A site made largely of loops poses a mixed chemical problem: a binder must pair with exposed polar groups that would otherwise bond to water, while fitting around the nonpolar side chains between them. Here the site belongs to a glutaredoxin family protein from Bacillales, and the binder is an 86-residue minibinder.

Target sequence: MENKKITVYFSDYCGHCANLKAWLTKKGVPFKAINTENPEVTKELKKRGVTAVPFTIIEDELTGEKDEIIGFNQKKFENICF

Starting binder: SSEEEASLSSKELMELMKEKAEAAGVSAKELKEIATTEEERDVAIAMDNHFNGPGASPNGATPLVPKETLLRAWKKFKPYIEAKAQ

Here is the predicted structure of the unmutated complex.
Amino acid sequence: MENKKITVYFSDYCGHCANLKAWLTKKGVPFKAINTENPEVTKELKKRGVTAVPFTIIEDELTGEKDEIIGFNQKKFENICF
Amino acid sequence: SSEEEASLSSKELMELMKEKAEAAGVSAKELKEIATTEEERDVAIAMDNHFNGPGASPNGATPLVPKETLLRAWKKFKPYIEAKAQ
Repeated sequence: MENKKITVYFSDYCGHCANLKAWLTKKGVPFKAINTENPEVTKELKKRGVTAVPFTIIEDELTGEKDEIIGFNQKKFENICF
Repeated sequence: SSEEEASLSSKELMELMKEKAEAAGVSAKELKEIATTEEERDVAIAMDNHFNGPGASPNGATPLVPKETLLRAWKKFKPYIEAKAQ
């Protein structure tokens, strides 16, 4: 987890988003949360072809490699982050 | 009113929709059945996930639904719900 930058796009009505954020917090994983209530955020996500939340970008700050995850699947996050 | 609904946040609007649907005995499944556009289906799915919690979706995701899309779909769903409440 050192050298990983995690950004989570979420909606306030999204239970899966709340679960992902709670799971990351429980694991002690720092992350930036961006609320999709801002219409400019939603517009950008749709332009990128992202139509569901949560949407997570995990950037390795040493290599610049990025992983993108749609939804919350605990095993997938464990494989990338641990 | 429709003016008051438009002033609500997406979360507040979803809570209002849930309250009215539950009071009328209208399930999210029923709303999915009356949906005729992709936007209406996305809203019904997002409502289902909101009403029934995170266990309702096996892929761990809910459709990203802008507030304007919620309001458009609500114009269709609200009269259906109100008719069932009568």

None of these binders has been made or assayed; all structures and binding effects are computed. Each mutant is built on and compared with the incumbent, the best design so far. Residues belong to the binder unless marked as the target's.

## Mutant 1

Ser10Tyr/Pro54Glu is predicted to impair binding. Tyr10 loses serine's hydrogen bonds to target Glu37, while Glu54 gains one to target Asn19 but leaves target Gly15. His50 also loses its bond to the target backbone. Either mutation could be responsible.

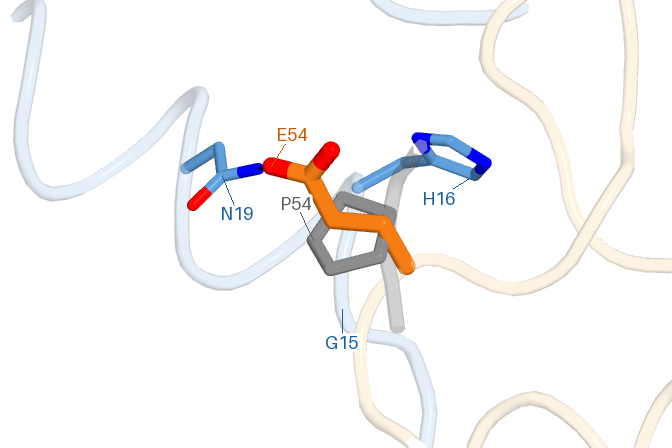
Pro54Glu beside target Gly15, His16 and Asn19, with the old side chain gray, the new one orange and target residues blue. Each close-up shows one of several predicted models, with close polar atoms joined by dashes; a bond that most other predictions lack is treated as absent in the text.

## Mutant 2

Ser57Thr/Gly60Asn leaves predicted binding about the same. Thr57 hydrogen-bonds to target His16, and Asn60 adds packing against target His16 and Phe72 and a bond to the latter's backbone. Pro54 loses its bond to target His16 and its contact with target Asn19, possibly offsetting these gains. The starting design stays.

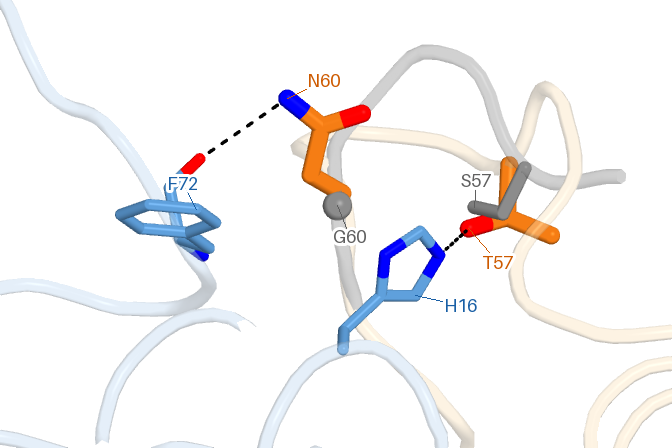
Ser57Thr/Gly60Asn with target His16 and Phe72.

## Mutant 3

Ser10Leu/Leu64Gln/Lys67Ala is predicted to impair binding severely. The complex cannot be modelled reliably, so the new contacts are unknown. Leu10 cannot supply serine's side-chain bond to target Glu37, and polar glutamine may suit poorly the place Leu64 fills among target Thr36, Thr42, Leu45, Thr51 and Ala52.

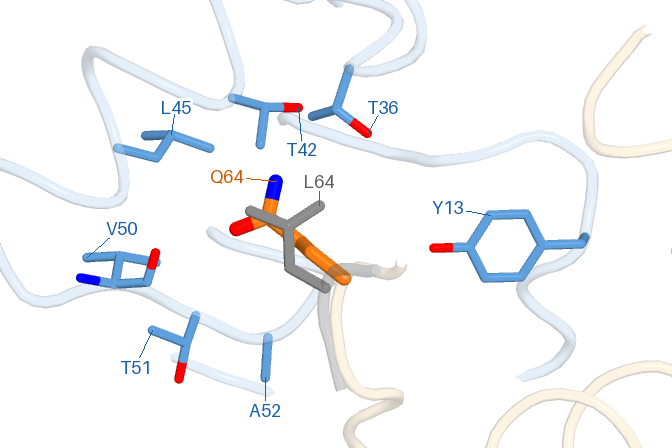
Leu64Gln among target Thr36, Thr42, Leu45, Thr51 and Ala52.

## Mutant 4

Asn49Asp/Thr62Ile is predicted to improve binding and becomes the incumbent. In helix 4, Asp49 gains a hydrogen bond to the backbone of target Gly15. In the following loop, Ile62 keeps the backbone pairing with target Val53 and extends its packing from target Cys14 to target Tyr13 and Val53. A good acceptor and a larger nonpolar surface could both contribute.

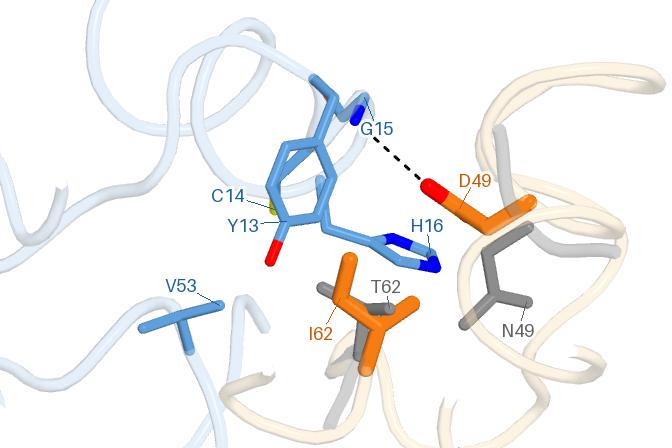
Asn49Asp/Thr62Ile with target Tyr13, Cys14, Gly15 and Val53.

## Mutant 5

His50Phe improves predicted binding and is carried forward. The new ring in helix 4 still lies against target Tyr13, although the hydrogen bond to that residue's backbone disappears, as does Asp49's bond. A less polar ring may be cheaper to bury here, outweighing both losses.

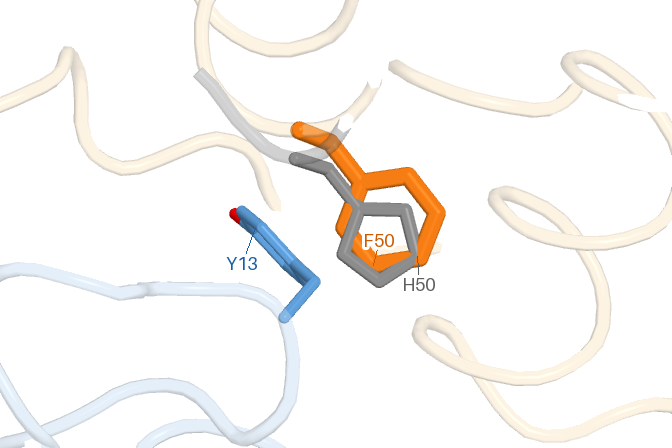
His50Phe beside target Tyr13.

## Mutant 6

Lys11Ile/Asn59Glu/Leu64Phe is expected to impair binding. Ile11 adds contact with target Tyr13, and Phe64 keeps leucine's partners while reaching target Thr42. Glu59, however, loses the backbone pairing with target Phe72. That loss, or the bulk of Phe64, may outweigh the extra packing.

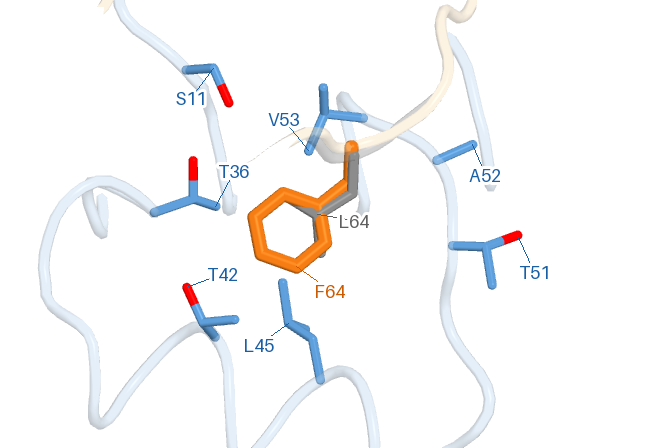
Leu64Phe among target Thr36, Thr42, Leu45 and Val53.

## Mutant 7

With Ser57Thr, predicted binding is essentially unchanged, and the incumbent stays. Serine's hydrogen bond to target His16 gives way to a glancing contact, while Asp49 regains its bond to target Gly15. The two changes may balance, or both be minor.

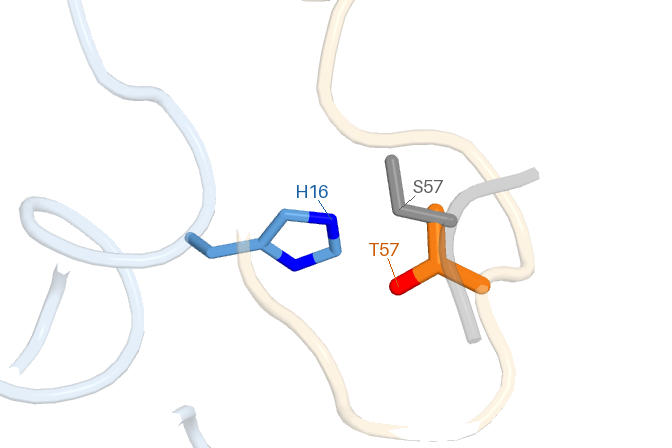
Ser57Thr beside target His16.

## Mutant 8

Ser57Thr/Lys67Asn is predicted to be neutral and is not kept. Here Thr57 preserves the bond to target His16, and Asn67 in helix 5, like lysine, only grazes target Glu37. Elsewhere, Asp49 regains its bond and Pro66 leaves target Lys46.

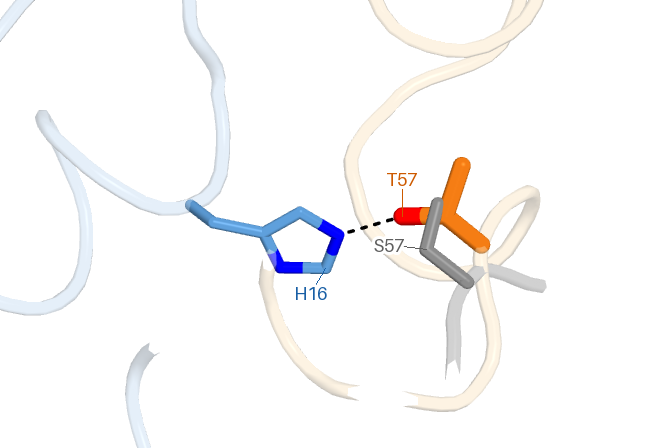
Ser57Thr with target His16.

## Mutant 9

For Ala61Asp/Pro66Thr/Lys67Glu, the prediction is impaired binding. Asp61 brings a charge against nonpolar target Ala52 and Ile70, which alanine only brushes. Thr66 trades target Lys46 for target Thr42, and Glu67 lies near the like-charged target Glu37. Charge burial and repulsion are both plausible costs.

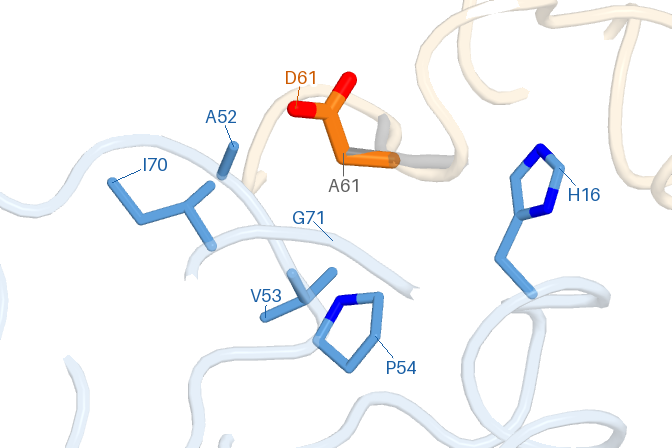
Ala61Asp near target Ala52, Val53 and Ile70.

## Mutant 10

Gly60Tyr/Ala61Val/Leu64Gln greatly impairs predicted binding, leaving no trustworthy model of the complex. Two small loop residues gain bulk, and Leu64's nonpolar side chain is lost. Mutant 3 shares both Leu64Gln and this outcome, which casts suspicion on glutamine without isolating it.

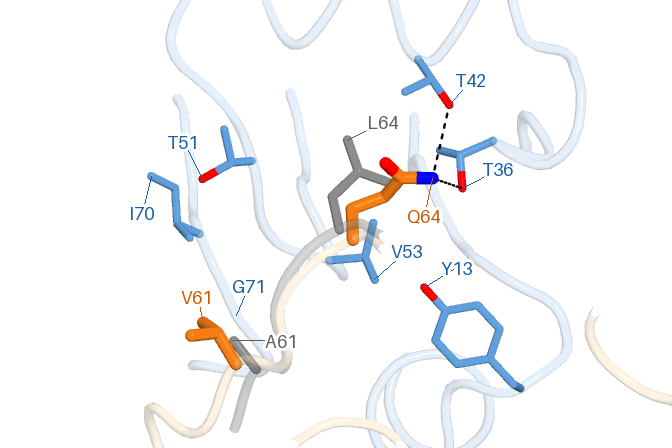
Ala61Val/Leu64Gln with target Thr36, Thr51, Val53 and Ile70.

## Mutant 11

Ser10Asn/Met14Trp is predicted to impair binding sharply. In helix 2, Asn10 touches target Glu37 without serine's hydrogen bonds, and Trp14 takes methionine's place against target Tyr13. Ile62 and Leu64 both lose some packing, suggesting that the larger side chains disturb the fit further along the interface.

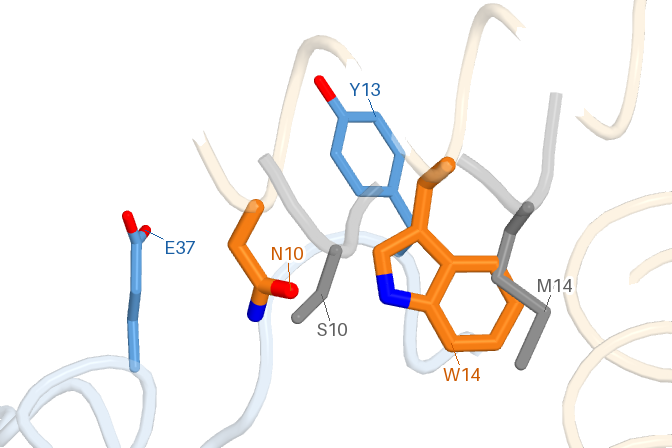
Ser10Asn/Met14Trp with target Tyr13 and Glu37.

## Mutant 12

Gly60Met/Ala61Gln makes little difference to predicted binding and is set aside. Met60 keeps the backbone bond to target Phe72 and adds packing on that residue and target His16. Gln61 meets target Ala52, while Leu64 leaves target Val53. Longer side chains apparently fit here without net benefit.

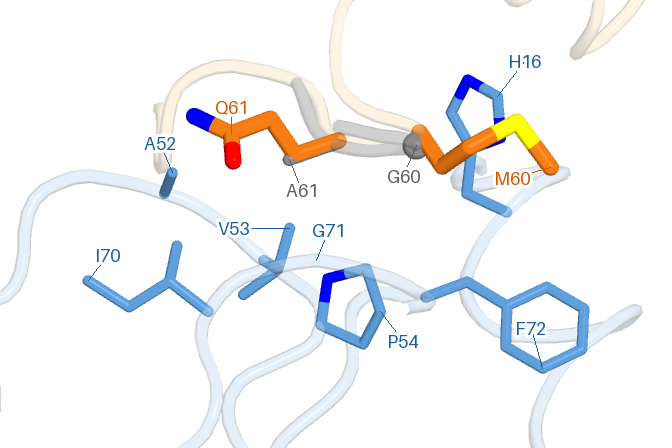
Gly60Met/Ala61Gln with target His16, Ala52 and Phe72.

## Mutant 13

Ala28Val/Ser57Thr/Gly60Asn is predicted to improve binding and replaces the incumbent. Asn60 retains glycine's backbone pairing with target Phe72, bonds to that backbone through its side chain, and rests against target His16 and Phe72. Thr57 keeps the bond to target His16, now joined by Gly55. Asp49 regains its bond, and Asn59 reaches target Ile70. Position 28, in helix 3, makes no lasting target contact. Since the two loop mutations are neutral in mutant 2, the gain may depend on Val28 or on the mutations adopted since.

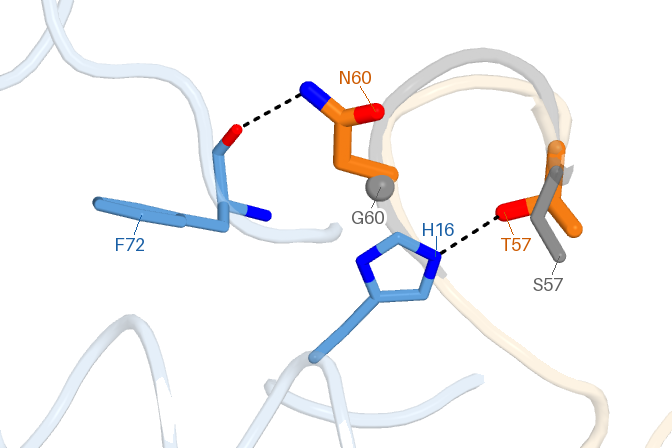
Ser57Thr/Gly60Asn beside target His16 and Phe72.

## Mutant 14

Asn60Gly/Ile62Val impairs modelled binding. Both positions keep their backbone pairing, but Gly60 lacks asparagine's side-chain contacts, and Val62 no longer packs against target Tyr13 or Val53. Gly55 and Asn59 also lose hydrogen bonds. Either truncation could account for the result.

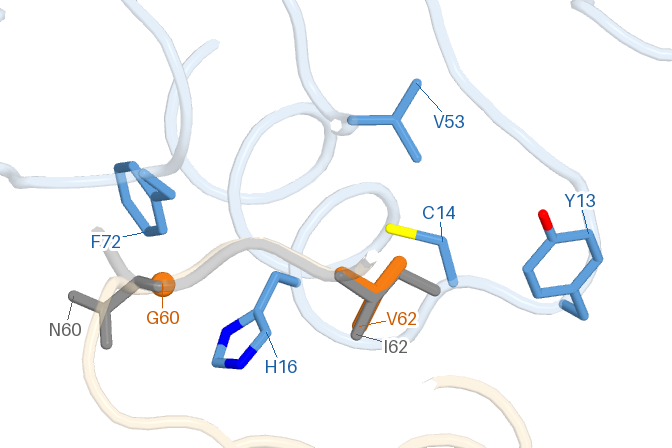
Asn60Gly/Ile62Val with target Tyr13, His16, Val53 and Phe72.

## Mutant 15

Met14Ile is predicted to impair binding severely. Both side chains lie against target Tyr13, so the contacts do not explain the drop. Beta-branched isoleucine may suit the helix, or the target's ring, less well than flexible methionine.

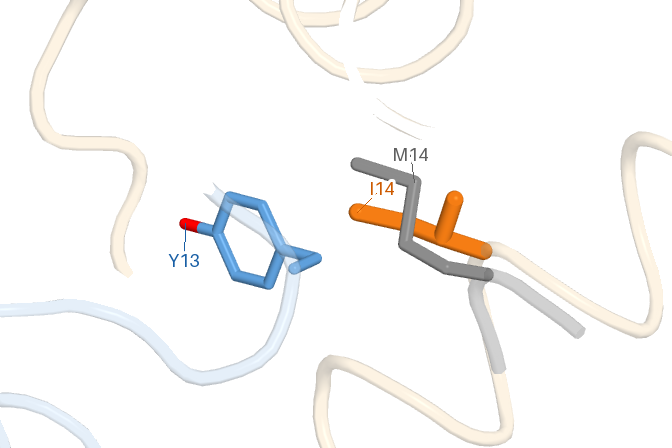
Met14Ile beside target Tyr13.

## Mutant 16

With Thr57Gln, predicted binding is impaired. Glutamine still hydrogen-bonds to target His16, but Gly55 loses its own bond to that residue and Asn59 leaves target Ile70. Accommodating the longer side chain may shift the loop.

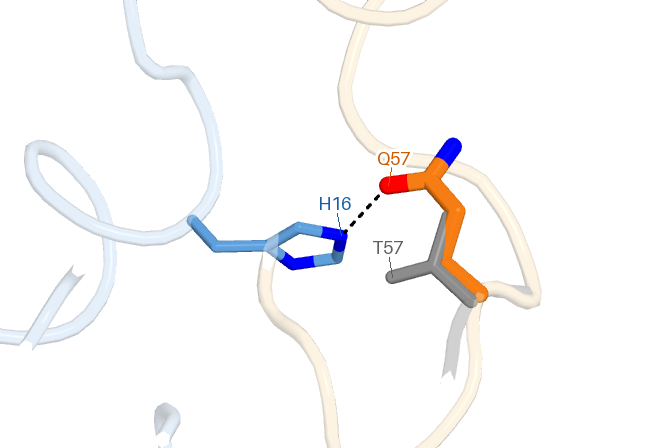
Thr57Gln beside target His16.

## Mutant 17

Phe50Tyr/Pro54Asp/Val65Ile is expected to impair binding. Tyr50 stays against target Tyr13, but Asp54 gives up proline's packing on target Gly15 and His16, and Ile65 loses the backbone bond to target Tyr13. Gly55 and Asn59 also lose contacts. A loosened loop is plausible, though no single mutation can be blamed.

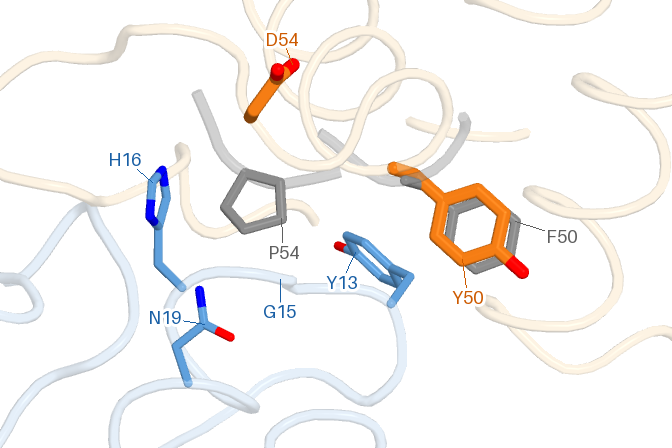
Phe50Tyr/Pro54Asp with target Tyr13, Gly15 and His16.

## Mutant 18

Ile62Val alone impairs predicted binding. Valine keeps the backbone pairing and the contact with target Cys14 but loses packing against target Tyr13 and Val53. No other contact changes, so isoleucine's extra carbon probably fills useful space, which may also explain mutant 14.

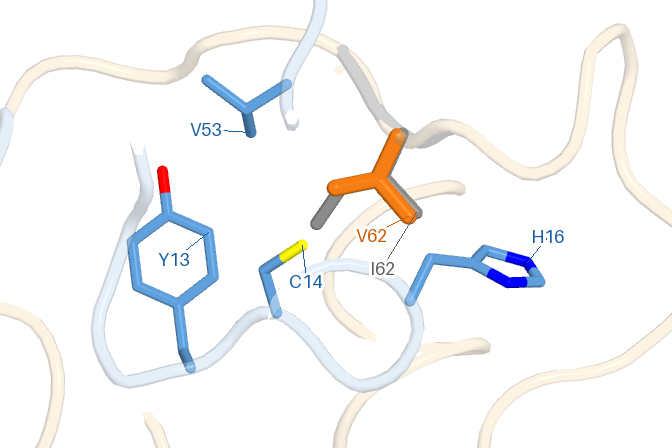
Ile62Val among target Tyr13, Cys14 and Val53.

## Mutant 19

Pro54Asn/Ile62Gln is predicted to impair binding greatly. Asn54 retains proline's partners, and each new residue adds a hydrogen bond, Asn54 to target His16 and Gln62 to the backbone of target Tyr13. Yet packing against target Val53 and Ile70 disappears, along with the bonds from Asp49 and Gly55. The new bonds seem unable to repay these losses, and proline's rigidity may also be missed.

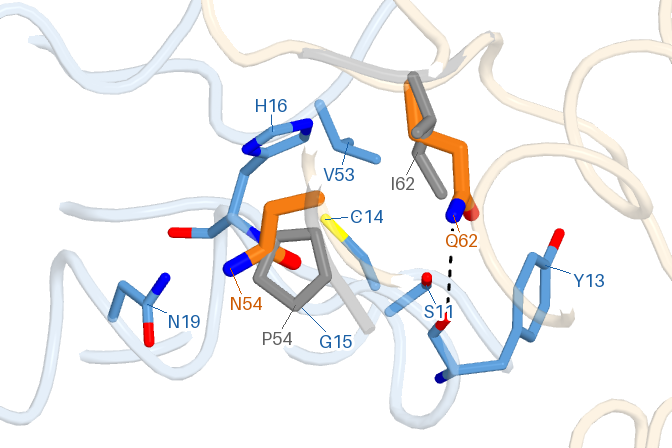
Pro54Asn/Ile62Gln with target Tyr13, Gly15, His16 and Val53.

## The final design

The best design is mutant 13, which carries Ala28Val/Asn49Asp/His50Phe/Ser57Thr/Gly60Asn/Thr62Ile and is predicted to bind far better than the start.

Final binder: SSEEEASLSSKELMELMKEKAEAAGVSVKELKEIATTEEERDVAIAMDDFFNGPGATPNNAIPLVPKETLLRAWKKFKPYIEAKAQ

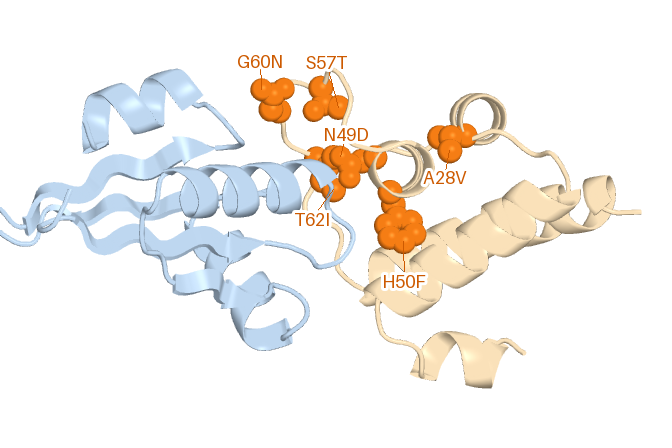
The final complex, with the target pale blue, the binder pale orange and side chains that differ from the start as orange spheres.

The predictions favor a binder that surrounds target Tyr13 with well-fitted nonpolar side chains: flexible methionine at 14, phenylalanine at 50 and isoleucine at 62. Single mutations support each choice. Combined mutations suggest, less firmly, a small hydroxyl at 10 for target Glu37, an acceptor at 49 for the backbone of target Gly15, proline at 54, and leucine at 64 beside target Leu45.

The favored loop pairs its backbone with target Thr51, Val53 and Phe72, and meets target His16 with a short hydroxyl side chain at 57 and asparagine at 60. The predictions argue against isoleucine at 14, glutamine at 57 and valine at 62. More tentatively, they disfavor larger residues at 10, polar replacements at 54, 62 or 64, and acidic residues at 59, 61 or 67.